The target is an anti-sigma factor antagonist from an Acidobacteriota bacterium, possibly just one domain of that protein.

Target sequence: MGSQTMPLEITQRETNGIYLLALKGRLVLGQENGGLLAMTDNLLASGATRIVINLEQVNYVDSAGLGALIEIHRKTKAKGGGLKLCNLGPNLRRALEIARLLPIFETCPTETAAVASF

The starting binder, a 91-residue minibinder: PSEEEREVVERELRFVMLLLEMLVENPKVYSEEKRSEIVSEQIEKLEYLLGKIESERRREIVRRIIEALRGFREDPERSIRIIEREIGKLN

Here is the predicted structure of the unmutated complex.
Amino acid sequence: MGSQTMPLEITQRETNGIYLLALKGRLVLGQENGGLLAMTDNLLASGATRIVINLEQVNYVDSAGLGALIEIHRKTKAKGGGLKLCNLGPNLRRALEIARLLPIFETCPTETAAVASF
Amino acid sequence: PSEEEREVVERELRFVMLLLEMLVENPKVYSEEKRSEIVSEQIEKLEYLLGKIESERRREIVRRIIEALRGFREDPERSIRIIEREIGKLN
Repeated sequence: MGSQTMPLEITQRETNGIYLLALKGRLVLGQENGGLLAMTDNLLASGATRIVINLEQVNYVDSAGLGALIEIHRKTKAKGGGLKLCNLGPNLRRALEIARLLPIFETCPTETAAVASF
Repeated sequence: PSEEEREVVERELRFVMLLLEMLVENPKVYSEEKRSEIVSEQIEKLEYLLGKIESERRREIVRRIIEALRGFREDPERSIRIIEREIGKLN
């Protein structure tokens, strides 16, 4: 049985001009952050301004992962839209609190709530 | 000193810089007392990082960033410029 570094899997969906990115795995330094940042840059370049990131299946985040969320927040805000986070588990919510970032991010309990709040 | 060490150090320092930028960009979210608390926490975190760095050159970069953080309250934009410059020296 092979043991692999778990890449970050990103599933993209769209509803009413809002892009939903469901993340699965680890949001950490390396290709994992690069894939997310590249995808969001492409979305913003194509005219997207409203992004929801679903964190339900994110099991670990490091400082680079938090930095990626900050960058996406700043870029969407600069385009006149916004970033919303949803399905934060207690551990990830605590990580944001400890990092002092929770007040910056708009958080919603579900994807449906996040979409509705736009 | 290894490339892995450089990547870890750069990651942590860039996070500090981004957090400081968020403090500046969001003045109504963070009171002055909260900003001071956050900066103190970052200094403590960087002091722990300093103890793990093998490269003397990288340690000196981190020390200069700690000094810049100590001046953040008086001149936040200058502190951020210094930190960005020091991070650039990692390559």

The site is mostly helical. It includes the target's nonpolar L66, I70, L101 and I104, along with polar S63 and charged D62, E71, R74 and R100. The binder meets it with helix 1, helix 2 and the loop between them. All structures and outcomes here are computed predictions, and none has been measured. Each mutant changes the binder and is compared with the current lead, the best design so far.

## Mutant 1: R11Q and L18V

R11Q with L18V comes out far behind the starting design in the prediction. Both sit in helix 1. Glutamine keeps R11's packing on target L29 and A64, but a neutral hydrogen bond replaces the salt bridge to D62. L18 lies against target G67, I70 and E71, whereas the shorter valine reaches only I70. Valine also suits helices less well, and either change could be responsible.

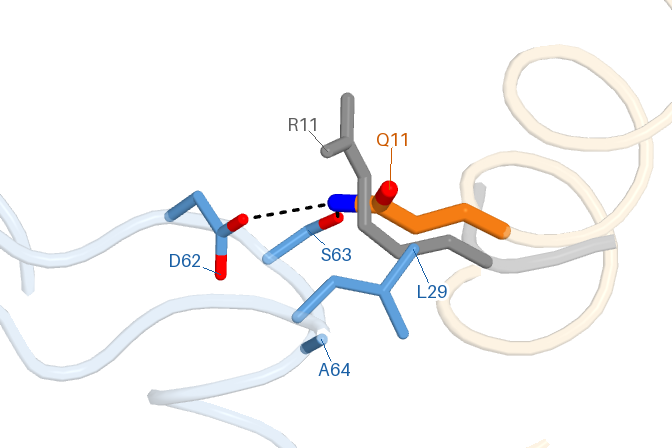
R11Q beside target L29, D62, S63 and A64, with the old side chain gray, the new one orange and target residues blue. These views use one predicted model apiece and draw its polar contacts as dashes; the discussion ignores those that don't recur across predictions.

## Mutant 2: E25P and E41V

Pairing E25P with E41V puts the design far behind in the prediction. In the current lead, E25 of helix 1 forms a salt bridge with target R74, and E41 of helix 2 forms one with target R100. Neither replacement is charged, and proline also interrupts a helix's backbone hydrogen bonding. The mutant has no reliable modelled pose, so these explanations rest on chemistry alone.

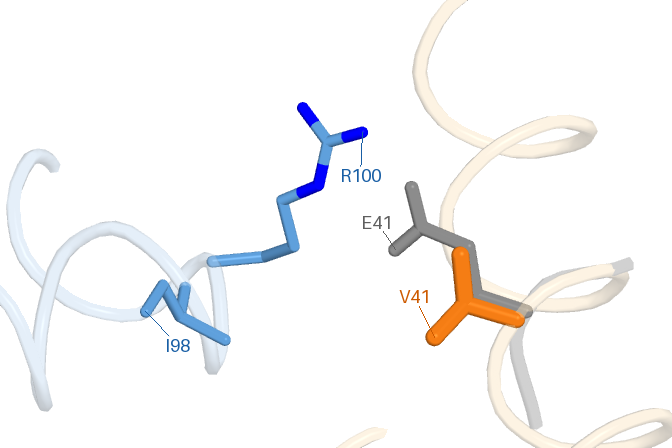
E41V, overlaid on the current lead's pose, near target I98 and R100.

## Mutant 3: E25D and Y30F

The prediction places E25D with Y30F well behind. Aspartate, though shorter, keeps the salt bridge to target R74. In the binder's loop, phenylalanine packs against target P103 and I104 but lacks the hydroxyl through which Y30 hydrogen bonds to the backbone of target R100. That lost bond is a plausible cause, although this pair cannot separate it from the shortened acid.

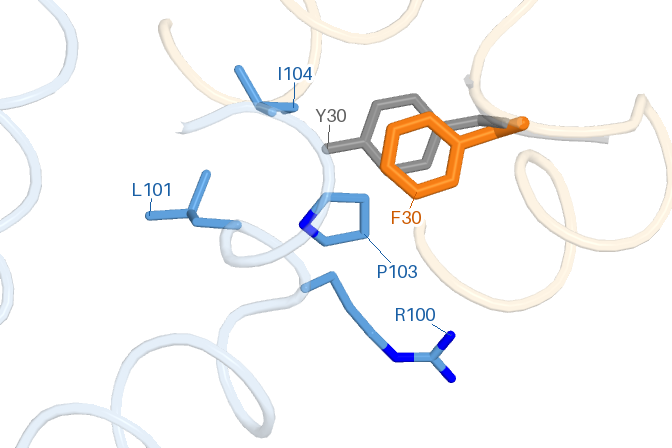
Y30F among target R100, L101, P103 and I104.

## Mutant 4: I38E

On its own, I38E comes out far behind in the prediction. I38, in helix 2, rests against target R100. An acid might seem a natural partner for arginine, but binder E37 and E41 already play that part, and arginine also has a hydrocarbon stretch that suits nonpolar neighbours. Glutamate probably removes that support and crowds like charges together, though no dependable pose emerges to confirm it.

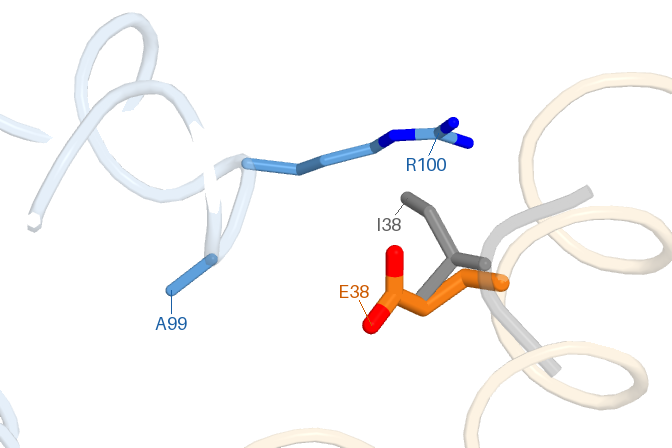
I38E next to target A99 and R100.

## Mutant 5: R11E and E25F

With R11E and E25F, the design falls a long way behind in the prediction. The first change sets a negative charge where R11 pairs with target D62, inviting repulsion. The second replaces the acid facing target R74 with an uncharged ring. Both ends of helix 1 thus give up a complementary charge, but the placement of this mutant is too uncertain to show which matters more.

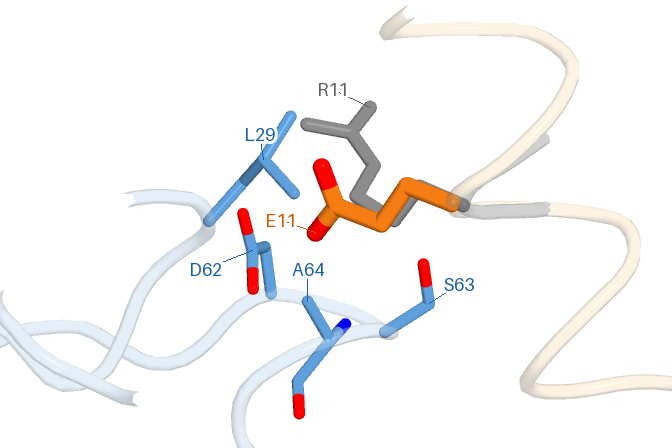
R11E, overlaid on the current lead's pose, with target L29, D62, S63 and A64.

## Mutant 6: E21I

E21I comes out ahead in the prediction and becomes the current lead. In helix 1, E21 both packs against target R74 and forms a salt bridge with it. Isoleucine keeps only the packing, while binder V29 gains contact with target I104. Since binder E25 already offers R74 a counter-charge, a nonpolar surface along the arginine's stem may be more useful than another acid.

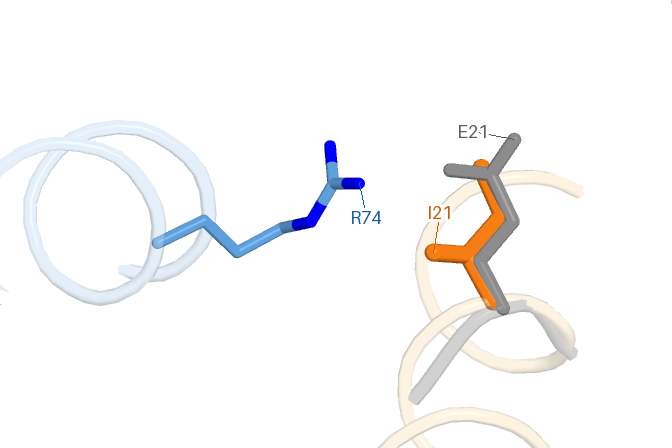
E21I alongside target R74.

## Mutant 7: Y30F

Made alone, Y30F lands far behind the current lead in the prediction. The ring still touches target I104, but the hydrogen bond to the target's R100 backbone disappears, and binder V29 loses its contact with I104. Only a hydroxyl has been removed, which suggests that its bond holds the loop in position. This change could be enough to explain mutant 3.

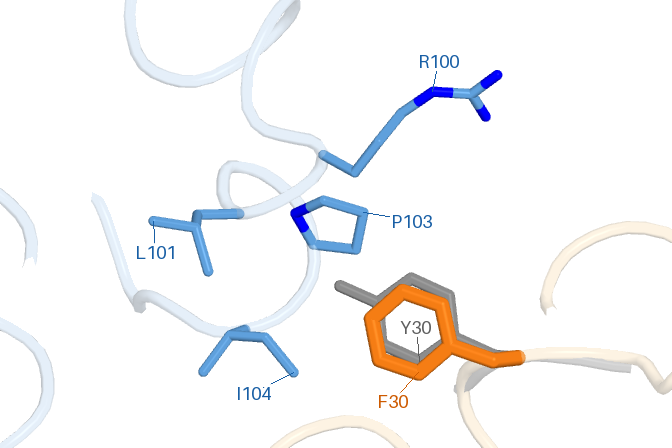
Y30F with target R100, L101, P103 and I104.

## Mutant 8: E7R and E10K

Together, E7R and E10K move ahead in the prediction, and both are carried forward. They lie early in helix 1, where E7 only grazes target L29 and E10 has no lasting contact. Neither new side chain holds steadily to the target, and binder R11 even loses its salt bridge to target D62. The contacts do not explain the gain. Exchanging acids for bases may improve the charge balance of this glutamate-rich helix.

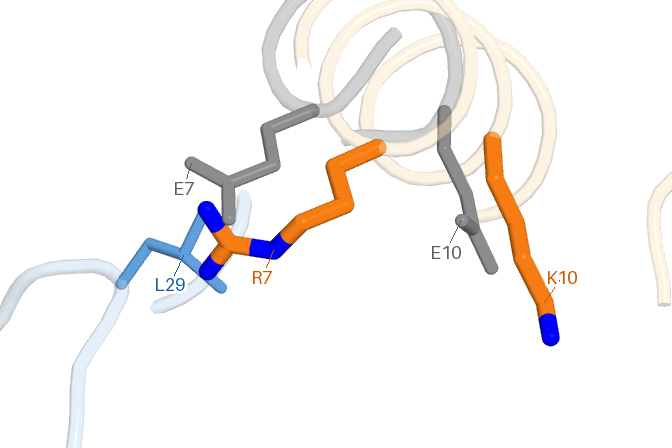
E7R and E10K, with target L29.

## Mutant 9: E12F

The single change E12F comes out a long way behind in the prediction. E12, in helix 1, hydrogen bonds to target S63. Phenylalanine cannot make that bond and only brushes the serine, and binder I21 also loses its packing on target R74. The position appears to need a polar partner for the serine, and the ring's bulk may additionally disturb how the helix sits.

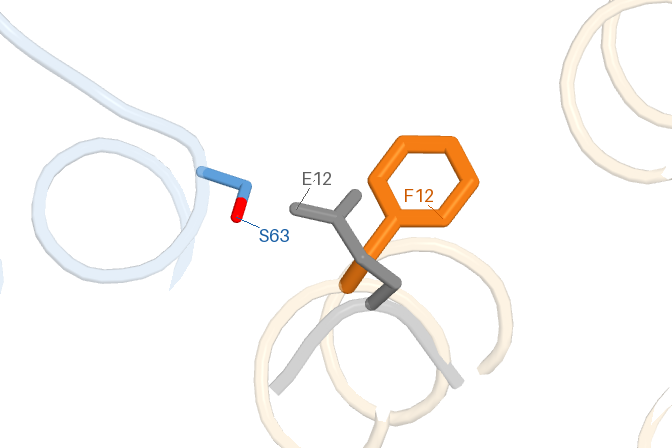
E12F near target S63.

## Mutant 10: R7K and L18P

R7K with L18P trails far behind in the prediction, with no trustworthy pose. R7K keeps the positive charge at a position lacking steady target contact. L18P removes the leucine that covers target G67 and I70 and puts proline in the middle of helix 1, where it could kink the backbone. Proline is the likelier culprit, although it is not tested alone.

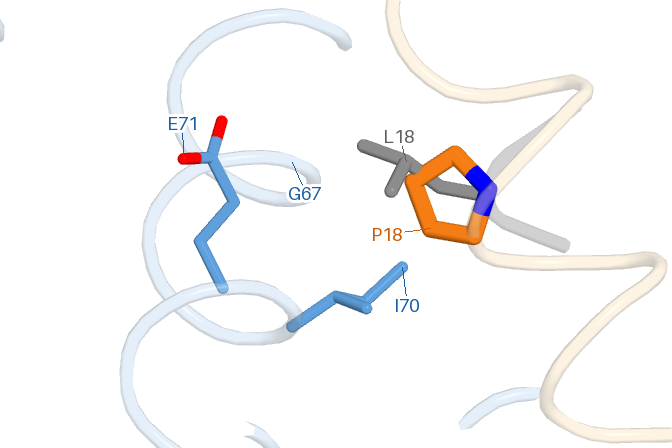
L18P, overlaid on the current lead's pose, facing target G67, I70 and E71.

## Mutant 11: N26I and K34E

In the prediction, N26I with K34E comes out behind, though less dramatically than the earlier setbacks. Isoleucine in the loop packs on target I104, as asparagine does. K34E, in helix 2, removes a positive charge close to target R100, but the glutamate finds no steady partner. Binder R11 regains bonds to target D62 and S63. These contacts leave the decline unexplained, and the cost may lie in loop shape or in adding another acid near binder E37.

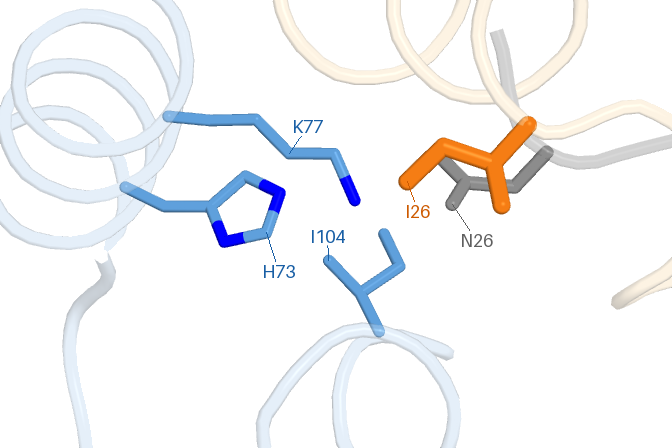
N26I with target H73, K77 and I104.

## Mutant 12: R14L and E41V

Combining R14L and E41V leaves the design far behind in the prediction. In the current lead, R14 of helix 1 forms a salt bridge with target E71, and E41 pairs with target R100. Neither nonpolar replacement keeps a steady hold on the target. Binder R11 recovers its bridge to target D62, which evidently does not compensate. The lost charge pairs probably matter, in unknown shares.

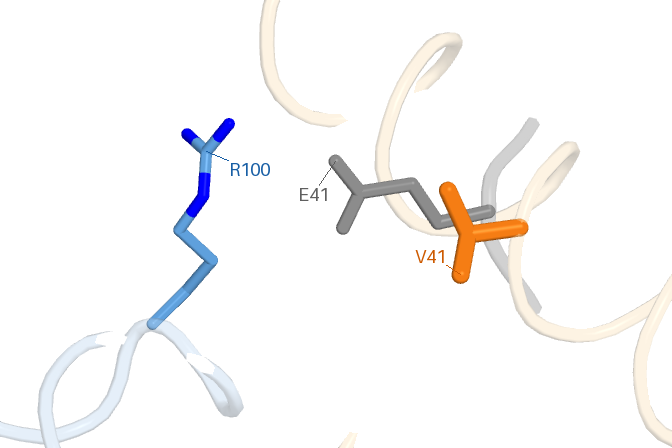
E41V beside target R100.

## Mutant 13: F15Y and E41D

F15Y plus E41D comes out well behind in the prediction. In helix 1, tyrosine packs against target S63, L66 and L101 just as F15 does, and aspartate preserves the salt bridge to target R100. The contacts therefore offer no clear reason. The added hydroxyl may be uncomfortable in a largely nonpolar spot, or the shorter acid may reach its partner with poorer geometry.

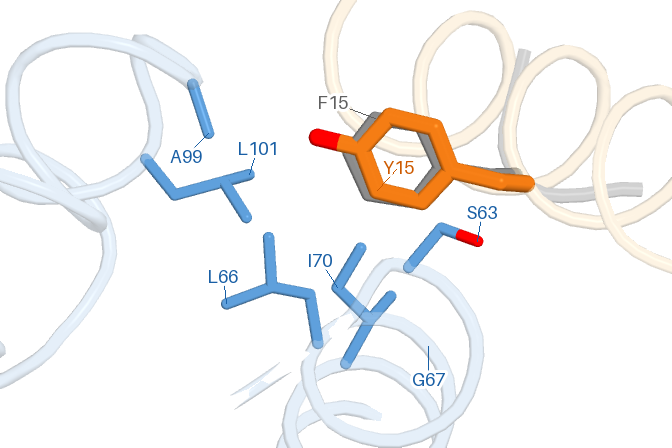
F15Y among target S63, L66, G67, I70, A99 and L101.

## Mutant 14: L18A and E41D

Far behind in the prediction, too, is L18A with E41D. Aspartate again pairs with target R100. Alanine, however, loses target G67 and scarcely reaches I70, and binder I21 slips off target R74. Glycine has no side chain, so the binder probably has to supply the bulk over G67. That reading also fits valine and proline at position 18, though each comes with a second change.

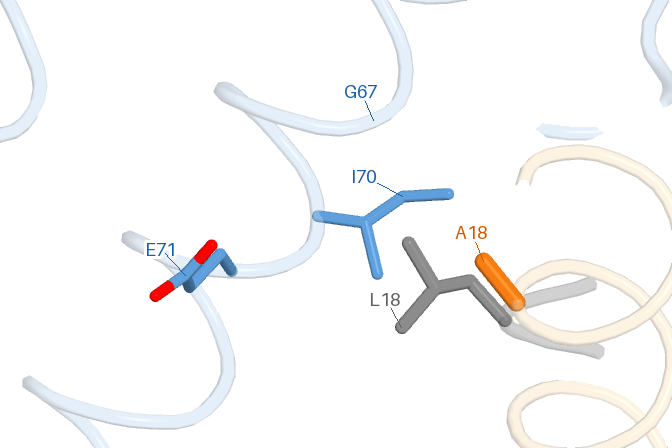
L18A opposite target G67, I70 and E71.

## Mutant 15: F15S and E41D

The prediction ranks F15S with E41D far behind. Serine gives up the ring's packing on target L66 and L101 and only skims S63, while the binder's N26 and Y30 lose touch with target I104. Uncovering nonpolar surface is a reasonable explanation. Yet E41D is shared by mutants 13 through 15, so it could contribute to each decline despite keeping its salt bridge.

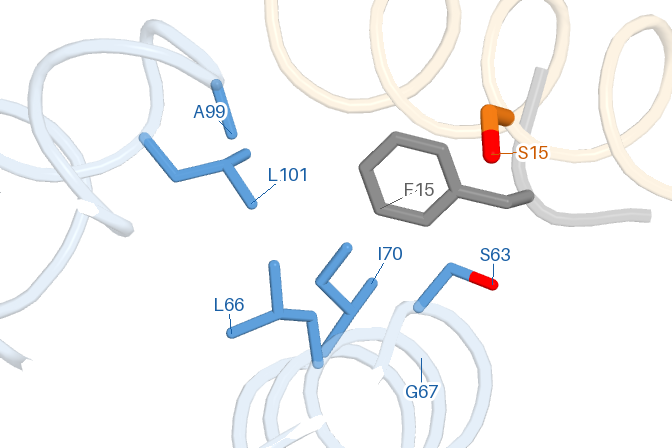
F15S with target S63, L66, G67, I70, A99 and L101.

## Mutant 16: V8I and E12D

V8I with E12D comes out ahead in the prediction, and both changes are kept. Position 8 of helix 1 has no steady target contact before or after. D12 retains the hydrogen bond to target S63 with a shorter side chain. Elsewhere, binder R7 settles on target L29, R11 regains D62 and M22 reaches H73, while binder N26 and Y30 lose their packing on target I104. The helix may be seated better, but neither change can take the credit alone.

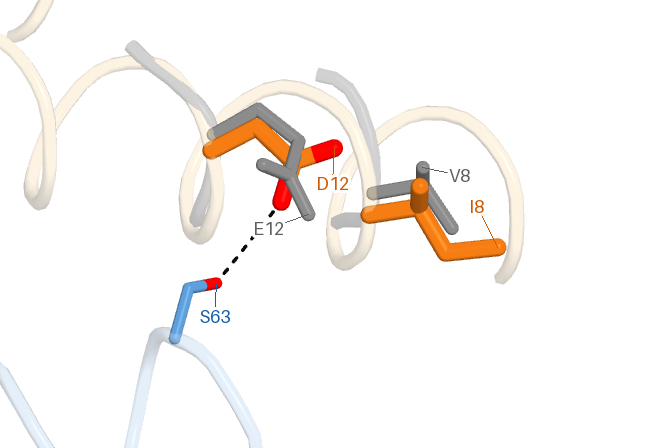
V8I and E12D, with target S63.

## What this target wants

Mutant 16 is the best design overall, carrying E7R, V8I, E10K, E12D and E21I. It comes out far ahead of the start in the prediction, and its interface is modelled with confidence.

Final sequence: PSEEERRIVKRDLRFVMLLLIMLVENPKVYSEEKRSEIVSEQIEKLEYLLGKIESERRREIVRRIIEALRGFREDPERSIRIIEREIGKLN

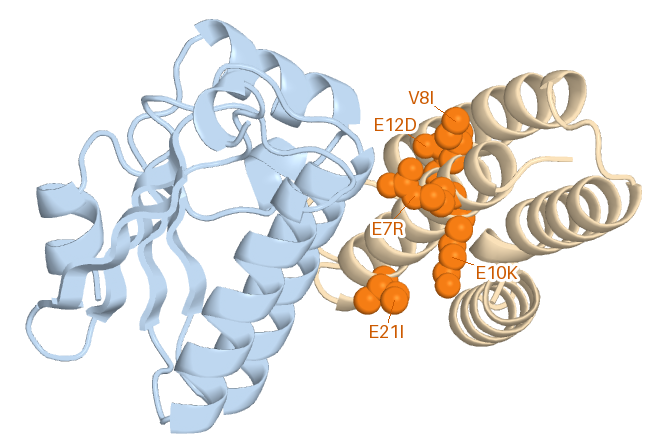
The whole final complex, with the target pale blue, the binder pale orange and side chains that differ from the start as orange spheres.

The predictions favor substantial nonpolar side chains along helix 1: F15 against target L66 and L101, L18 over G67 and I70, and I21 along R74. Binder M22 also covers target I70 and I104, though it is never varied. Single changes give the firmest support to isoleucine at binder positions 21 and 38, tyrosine's hydroxyl at 30 and a hydrogen-bonding partner for target S63 at 12, where either acid serves.

Around that core, the favored designs match charges: binder R11 with target D62, R14 with E71, E25 with R74, and E37 and E41 with R100. This evidence is less direct, coming from paired changes or, for E37, from the structure alone. Bases at binder positions 7 and 10 are favored as a pair.

The predictions argue against prolines in helix 1, smaller side chains at 15 or 18, a bulky ring at 12, and shortening or neutralizing E41, with only the ring tested alone. They also discourage surrounding the target's arginines with acids alone, since R74 and R100 each appear to want nonpolar packing as well as a counter-charge.